Engineer: The target is a DUF1311 domain-containing protein from Pseudoduganella.

Target sequence: MRMNAVSILLCTFHLSGLCSSAHLPRDVSAYVENAEACEHFGGEYDSELPFDQKREIENGIRKYCSAANRQLSMLRKKYRRDPAMLAVINRHANEAVTDYR

Starting nanobody, numbered sequentially: QVQLQESGGGLVQAGGSLRLSCAASGNNYFILNMGWYRQAPGKERELVASITRRGSTNYADSVKGRFTISRDNAKNTVYLQMNSLKPEDTAVYYCAADALDLSLPPSVPSGIVLYWGQGTQVTVSS

This is the structural model for those sequences.
């Protein structure tokens, strides 16, 4: 979270859950971490990499993208009436996470 | 199975332009690198351009400066903008993608497999 302490306090008058000393619910933050790791490993892949590095990337993709996909479906249902939280959830739902069915 | 659907090929005069598209579809696959290969009559299939998921590109020397590869990860679609076309560019162009099968359990590695489209003809007339 990279917000100035003053900016955080001054941002909180309206719709301010994200602007105050904002924090994500633990279930959403765990999903975001997994979704970010998923994209990180997918972004590191290059067909020219050594075999062992490709395997490490494959393992990371499997671990983090599958976790994020399971969390995504649960979170969309749980937060279906919370547009601000859905925006956070959907911002991290890249096609690798959503195509995992 | 991942399916790759090419479009945008055709007949064009030398100096002209074409834009190829290729959409990848399938359930439970993670699409990694995407690219274009081509095969002219009597020649081996050759890499034309490739692009990583992060957007890092690689081009055959014969097309550098004339062709541009790009991708839209949200649509699993890769594009090849072909400018200043030459008769030597005449070939069947194949979309290719590396994909990982995500439907298998994490304890069972499936590897990354290269998939091919059916090809689209590009013909550049003098």
């Amino acid at each position: 979270m990279r917000m100035n302490a003053v900016s955080i306090l001054l941002c909180t008058f309206h719709l301010s859950g994200l602007c105050s000393s904002a924090h994500l619910p633990r279930d959403v933050s765990a999903y975001v971490e997994n979704a970010e790791a998923c994209e990180h490993f997918g972004g590191e892949y290059d067909s020219e990499l050594p075999f062992d590095q490709k395997r490490e990337i494959e393992n990371g993709i499997r671990k983090y993208c599958s976790a994020a996909n399971r969390q995504l479906s649960m979170l969309r249902k749980k937060y279906r009436r919370d547009p601000a939280m859905l925006a956070v959830i959907n911002r991290h739902a890249n096609e690798a996470v959503t195509d995992y069915r | 199975q991942v399916q790759l659907q090419e479009s945008g090929g055709g007949l064009v005069q030398a100096g002209g332009s074409l834009r190829l598209s290729c959409a990848a579809s399938g359930n439970n696959y993670f699409i990694l690198n995407m690219g274009w290969y081509r095969q002219a009559p009597g020649k081996e299939r050759e890499l034309v351009a490739s692009i990583t998921r992060r957007g890092s590109t690689n081009y055959a020397d014969s097309v550098k400066g004339r062709f541009t590869i790009s991708r839209d990860n949200a649509k699993n679609t890769v594009y090849l903008q072909m400018n200043s076309l030459k008769p030597e560019d005449t070939a069947v162009y194949y979309c290719a993608a590396d994909a990982l099968d995500l439907s298998l359990p994490p304890s069972v590695p499936s590897g990354i497999v290269l998939y091919w489209g059916q090809g689209t003809q590009v013909t550049v007339s003098s």

Analyst: All structures and binding effects discussed here are computed, and none is measured.

Engineer: In the first trial, does F30S/P109F in the nanobody weaken binding?

Analyst: Yes, the predicted loss is large. F30 in CDR1 rests against target G42, I61, C65 and A96, a largely nonpolar patch that serine probably cannot fill. P109 in CDR3 has no stable contact. The variant has no reliable pose, so neither substitution can be singled out.

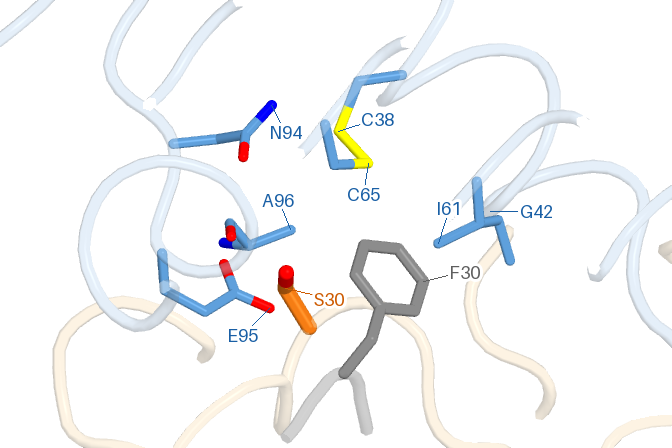
F30S overlaid on the earlier pose near target G42, I61 and A96, with the old side chain gray, the new orange and target residues blue. Dashes in these pictures mark polar contacts in a single prediction; some don't hold up in repeat predictions, and the text doesn't count them.

Engineer: Would D98A/P109F strengthen the grip?

Analyst: No, the modelled grip is much weaker, again without a dependable pose. Alanine shortens D98, a CDR3 residue lying against target Y45. Both variants share P109F, so losing proline's backbone constraint may matter, though it is never tried alone.

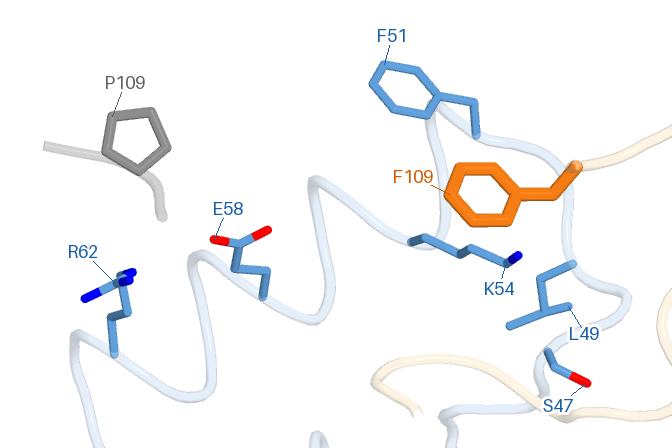
P109F overlaid on the earlier pose near target F51, K54 and E58.

Engineer: Is I112V/L114R an improvement over the starting design?

Analyst: Yes, a predicted improvement, and it becomes the template. In CDR3, valine keeps isoleucine's contact with target Y45 and adds E58, while R114 grazes target S47 where leucine had no lasting contact. Binder N33 and S110 gain hydrogen bonds to target S47 and E58, perhaps outweighing D98's lost contact with Y45.

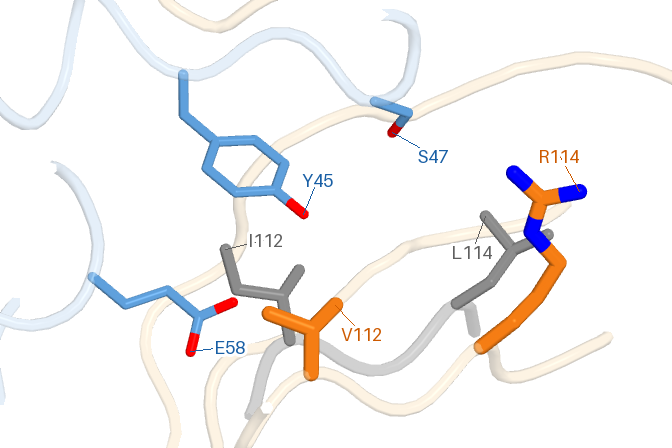
I112V/L114R with target Y45, S47 and E58.

Engineer: Is N33Y/L104P favourable or unfavourable?

Analyst: Strongly unfavourable, by prediction. Tyrosine at CDR1 position 33 lies along target Y45, D46 and S47, but gives up asparagine's hydrogen bond to the S47 backbone. In CDR3, L104's backbone bond to target R62 disappears with proline, which may reshape the loop. Either loss could contribute.

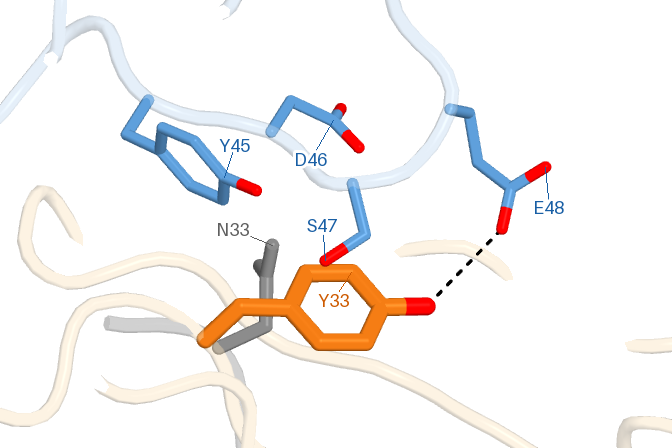
N33Y with target Y45, D46 and S47.

Engineer: Does L102I/S110F weaken binding?

Analyst: No, predicted binding looks unaffected, and the template stays. In CDR3, isoleucine retains leucine's contact with target Y100 and adds R101. Phenylalanine cannot make S110's hydrogen bond to target E58 and only brushes E58 and R62. That bond may be dispensable, or its loss offset.

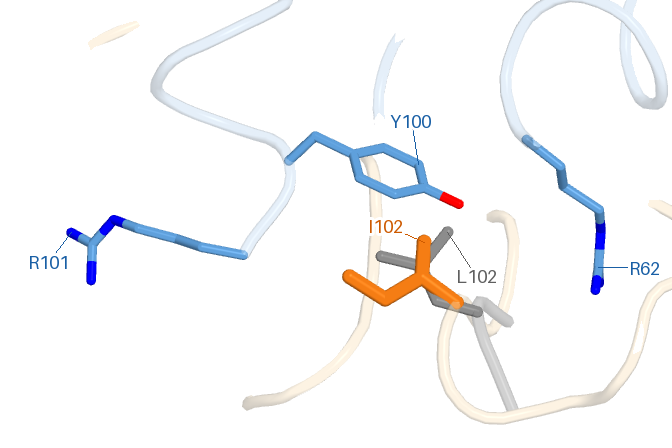
L102I with target R62, Y100 and R101.

Engineer: Would F30L/N33S/D101H/V112D tighten the hold?

Analyst: No, the computed hold weakens and the pose shifts. Of F30's broad contacts, leucine keeps only target A96. S33 stays against the target but loses the S47 backbone bond, while H101 in CDR3 preserves aspartate's backbone bond to target R62. D112 leaves target Y45 and E58, possibly repelled by the glutamate.

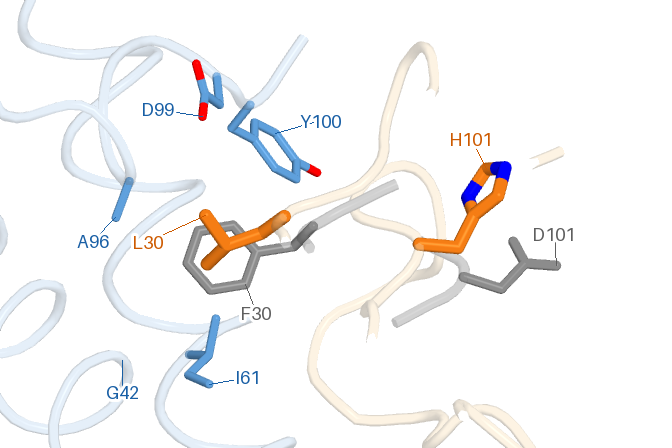
F30L/D101H with target G42, I61, A96, D99 and Y100.

Engineer: Does R53K/S110T/V112I/V113S improve on the template?

Analyst: Yes, it is predicted to, and it becomes the new template. In CDR2, lysine keeps arginine's contact with target G42 and salt bridge to E95, but not the bridge to D99. T110 loses the E58 hydrogen bond, I112 covers target Y45 and E58 as valine did, and position 113 stays off the interface.

These local changes don't explain the gain. It may come from a shifted pose that brings binder L32 onto target G42 and I61, and F30 onto E95.

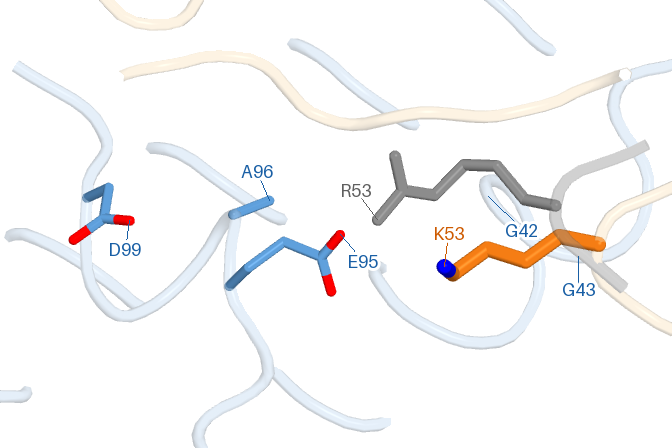
R53K with target G42, E95 and D99.

Engineer: How does I31T/L102I fare, favourably or unfavourably?

Analyst: Very unfavourably in the prediction, with no trustworthy pose. I31 in CDR1 only skims target E95, whereas L102 sits against target A96, D99 and Y100 and bonds backbone to backbone with R101. L102I was tolerated earlier, which casts suspicion on I31T, but the template and accompanying substitution differed then.

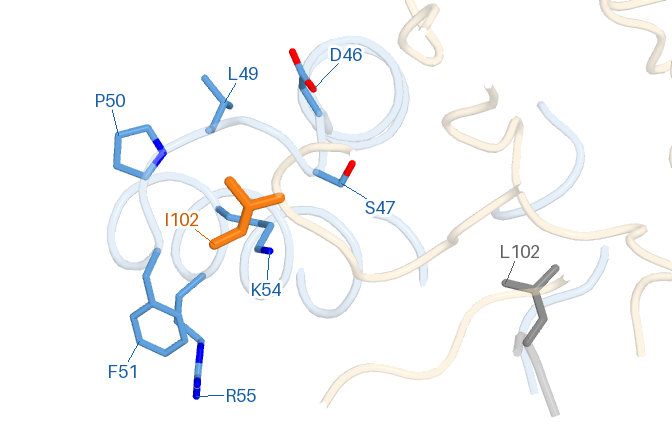
L102I overlaid on the earlier pose, with target D46, F51 and R55 among the residues drawn.

Engineer: Does G111Y/I112F weaken binding?

Analyst: Yes, sharply, according to the model. G111 in CDR3 hardly meets target R62, while tyrosine hydrogen-bonds to target R55, and F112 retains Y45 and E58. However, the pose shifts and binder F30 loses target G42 and E95. The paired rings may be too bulky for the existing fit.

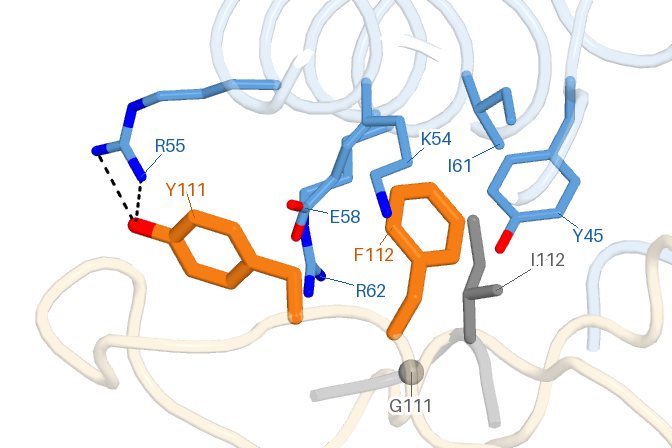
G111Y/I112F with target Y45, R55, E58 and R62.

Engineer: Would R54N/G111E strengthen the grip?

Analyst: No, expected binding stays roughly level, so the template is unchanged. In CDR2, asparagine gives up arginine's hydrogen bonds to target H40 and salt bridge to E44, but still bonds to G43. E111 lightly touches target R55 and E58 instead of R62. A new backbone bond from binder I112 to E58 may compensate.

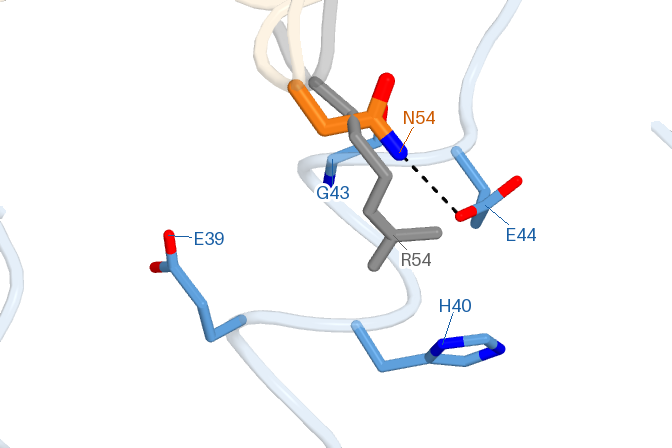
R54N with target H40, G43 and E44.

Engineer: Is K53P/L100W/L102M/I112M an improvement?

Analyst: No, it's a large predicted step backward, with no credible pose. Proline removes the charge paired with target E95. The CDR3 substitutions alter nonpolar contacts: L100 and L102 with target Y100, and I112 with Y45 and E58. The blame cannot be divided among them.

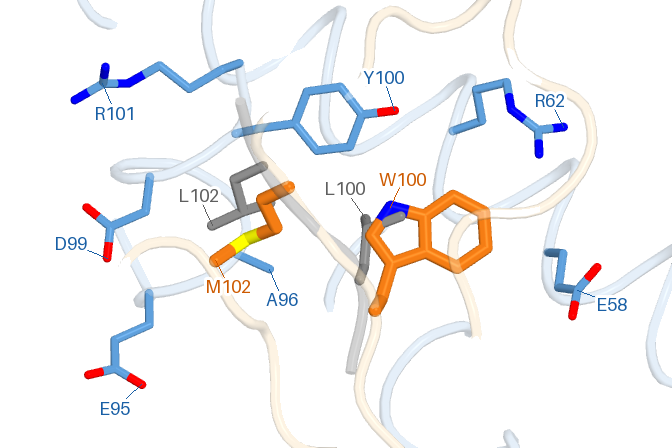
L100W/L102M with target A96, D99, Y100 and R101.

Engineer: Would you call L32N/K53R/D98E/R114L favourable or unfavourable?

Analyst: Highly unfavourable as modelled, and the nanobody docks differently. L32 in CDR1 nestles against target G42, Y45 and I61, while polar asparagine merely grazes G42. R53 pairs with target E39 instead of E95, E98 leaves target Y45, and L114 loses arginine's hydrogen bond to S47. Earlier templates carried R53, making it a less likely cause.

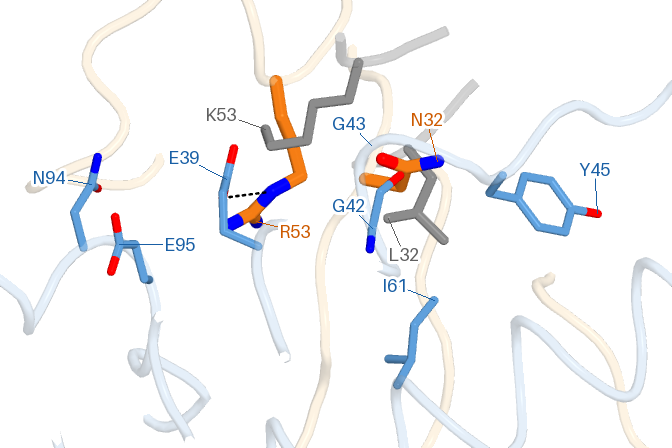
L32N/K53R with target E39, G42, Y45, I61 and E95.

Engineer: Does K53R/A99G weaken binding?

Analyst: No, it strengthens predicted binding and is carried forward as the template. Arginine keeps lysine's contacts with target G42 and E95 and adds a salt bridge to E39, plausibly because its broad charged tip can serve both glutamates. Binder I31 and framework N76 also gain hydrogen bonds to E95, though some bonds elsewhere are lost. CDR3 position 99 makes no stable contact either way, but glycine could help through loop flexibility.

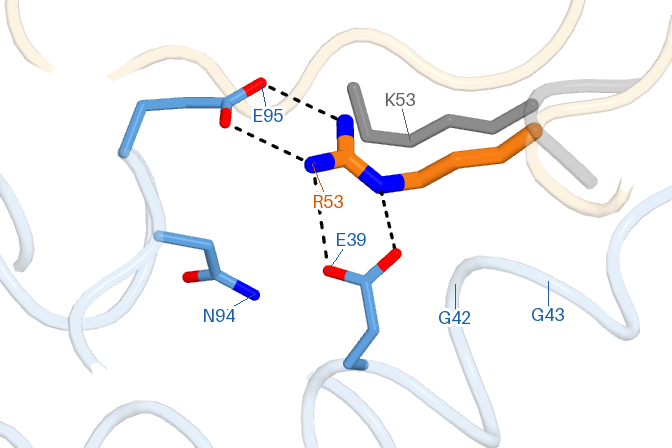
K53R with target E39, G42 and E95.

Engineer: Would N28E/I112L give a firmer grip?

Analyst: No, a far weaker one is predicted. N28 in CDR1 skims target D99 and R101, and glutamate only R101. L112 keeps target Y45 but trades E58 for K54. The pose shifts, and binder F30 and I31 lose target E95. Leucine branches farther from the backbone than isoleucine or valine, which may matter here.

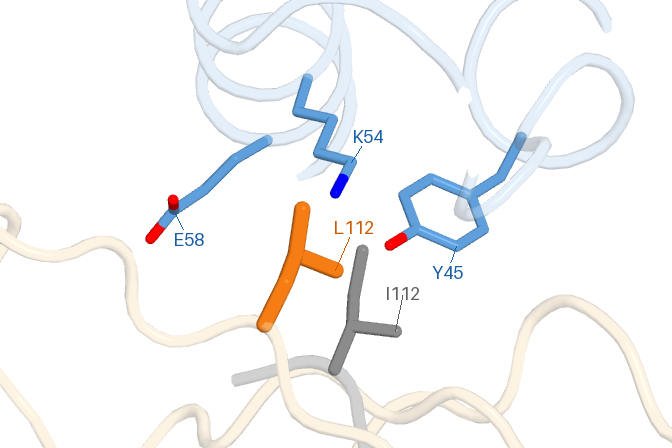
I112L with target Y45, K54 and E58.

Engineer: Is L102Y/R114F better than the template?

Analyst: No, it's a step backward in the prediction. Tyrosine keeps leucine's contacts with target A96 and Y100 and adds D99, while F114 loses arginine's light touch on target S47. Such small contact changes don't explain the decline.

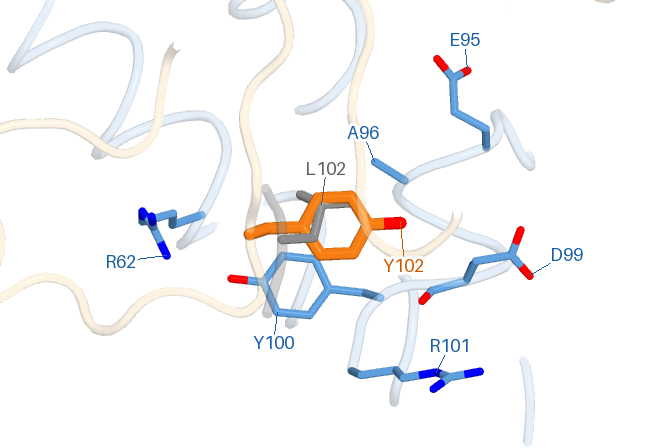
L102Y with target A96, D99 and Y100.

Engineer: Is F30L/D101E favourable or unfavourable?

Analyst: The computed effect is strongly unfavourable. F30 fits among target C38, G42, I61, N94, E95 and A96, whereas leucine just brushes the last two. E101 loses the backbone bond to target R62, and binder R53 loses its bridge to E39. Leucine probably underfills the site, as its earlier loss of contacts also suggests.

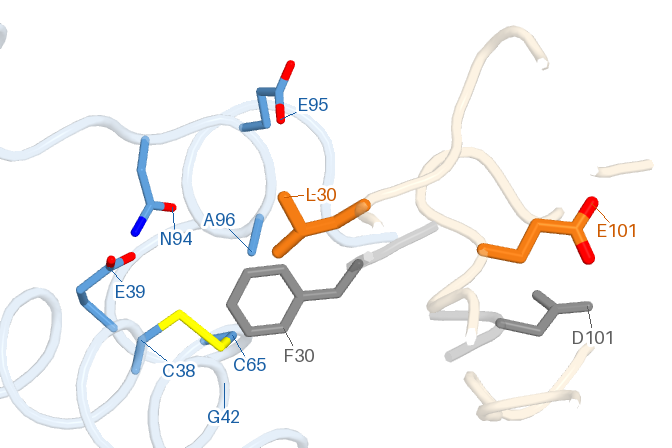
F30L/D101E with target C38, G42, N94, E95 and A96.

Engineer: Which design is best overall?

Analyst: The template from the K53R/A99G trial, predicted to bind far better than the start, with a confidently modelled interface. Positions 53 and 112 have returned to their original residues, leaving A99G/S110T/V113S/L114R.

Final sequence: QVQLQESGGGLVQAGGSLRLSCAASGNNYFILNMGWYRQAPGKERELVASITRRGSTNYADSVKGRFTISRDNAKNTVYLQMNSLKPEDTAVYYCAADGLDLSLPPSVPTGISRYWGQGTQVTVSS

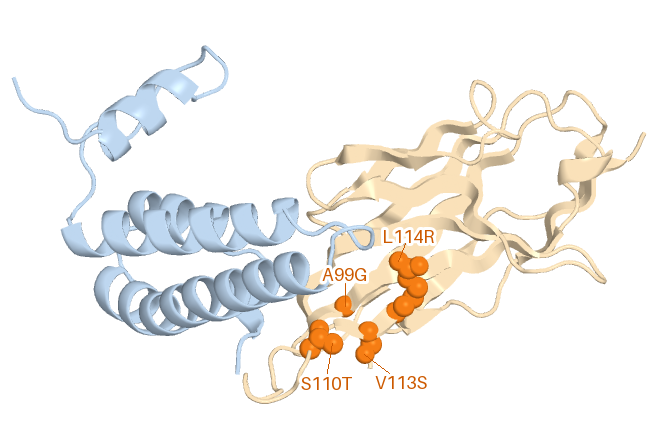
The final complex, with the target pale blue, the binder pale orange and side chains differing from the start as orange spheres.

Engineer: What does this target want from a binder?

Analyst: The predictions favour a nonpolar centre: aromatic F30 against target G42, I61 and A96, L32 against G42, Y45 and I61, and isoleucine or valine at 112 against Y45 and E58. Binder L100 adds contact with target E58 and I61, and L102 with A96 and Y100.

Around that centre, they favour a positive residue at binder position 53, with arginine reaching target E39 and E95, and a CDR3 shape that lets the backbones of D101 and L104 bond to target R62. Arginine at 114, near target S47, is present in every improved design. Positions 54 and 110 seem more forgiving.

The changes to avoid are shrinking F30, making 32 or 112 polar, putting paired aromatics at 111 and 112, introducing proline at 53 or 104, and replacing P109 with phenylalanine. Each appears only alongside other substitutions, so these remain inferences from predicted losses.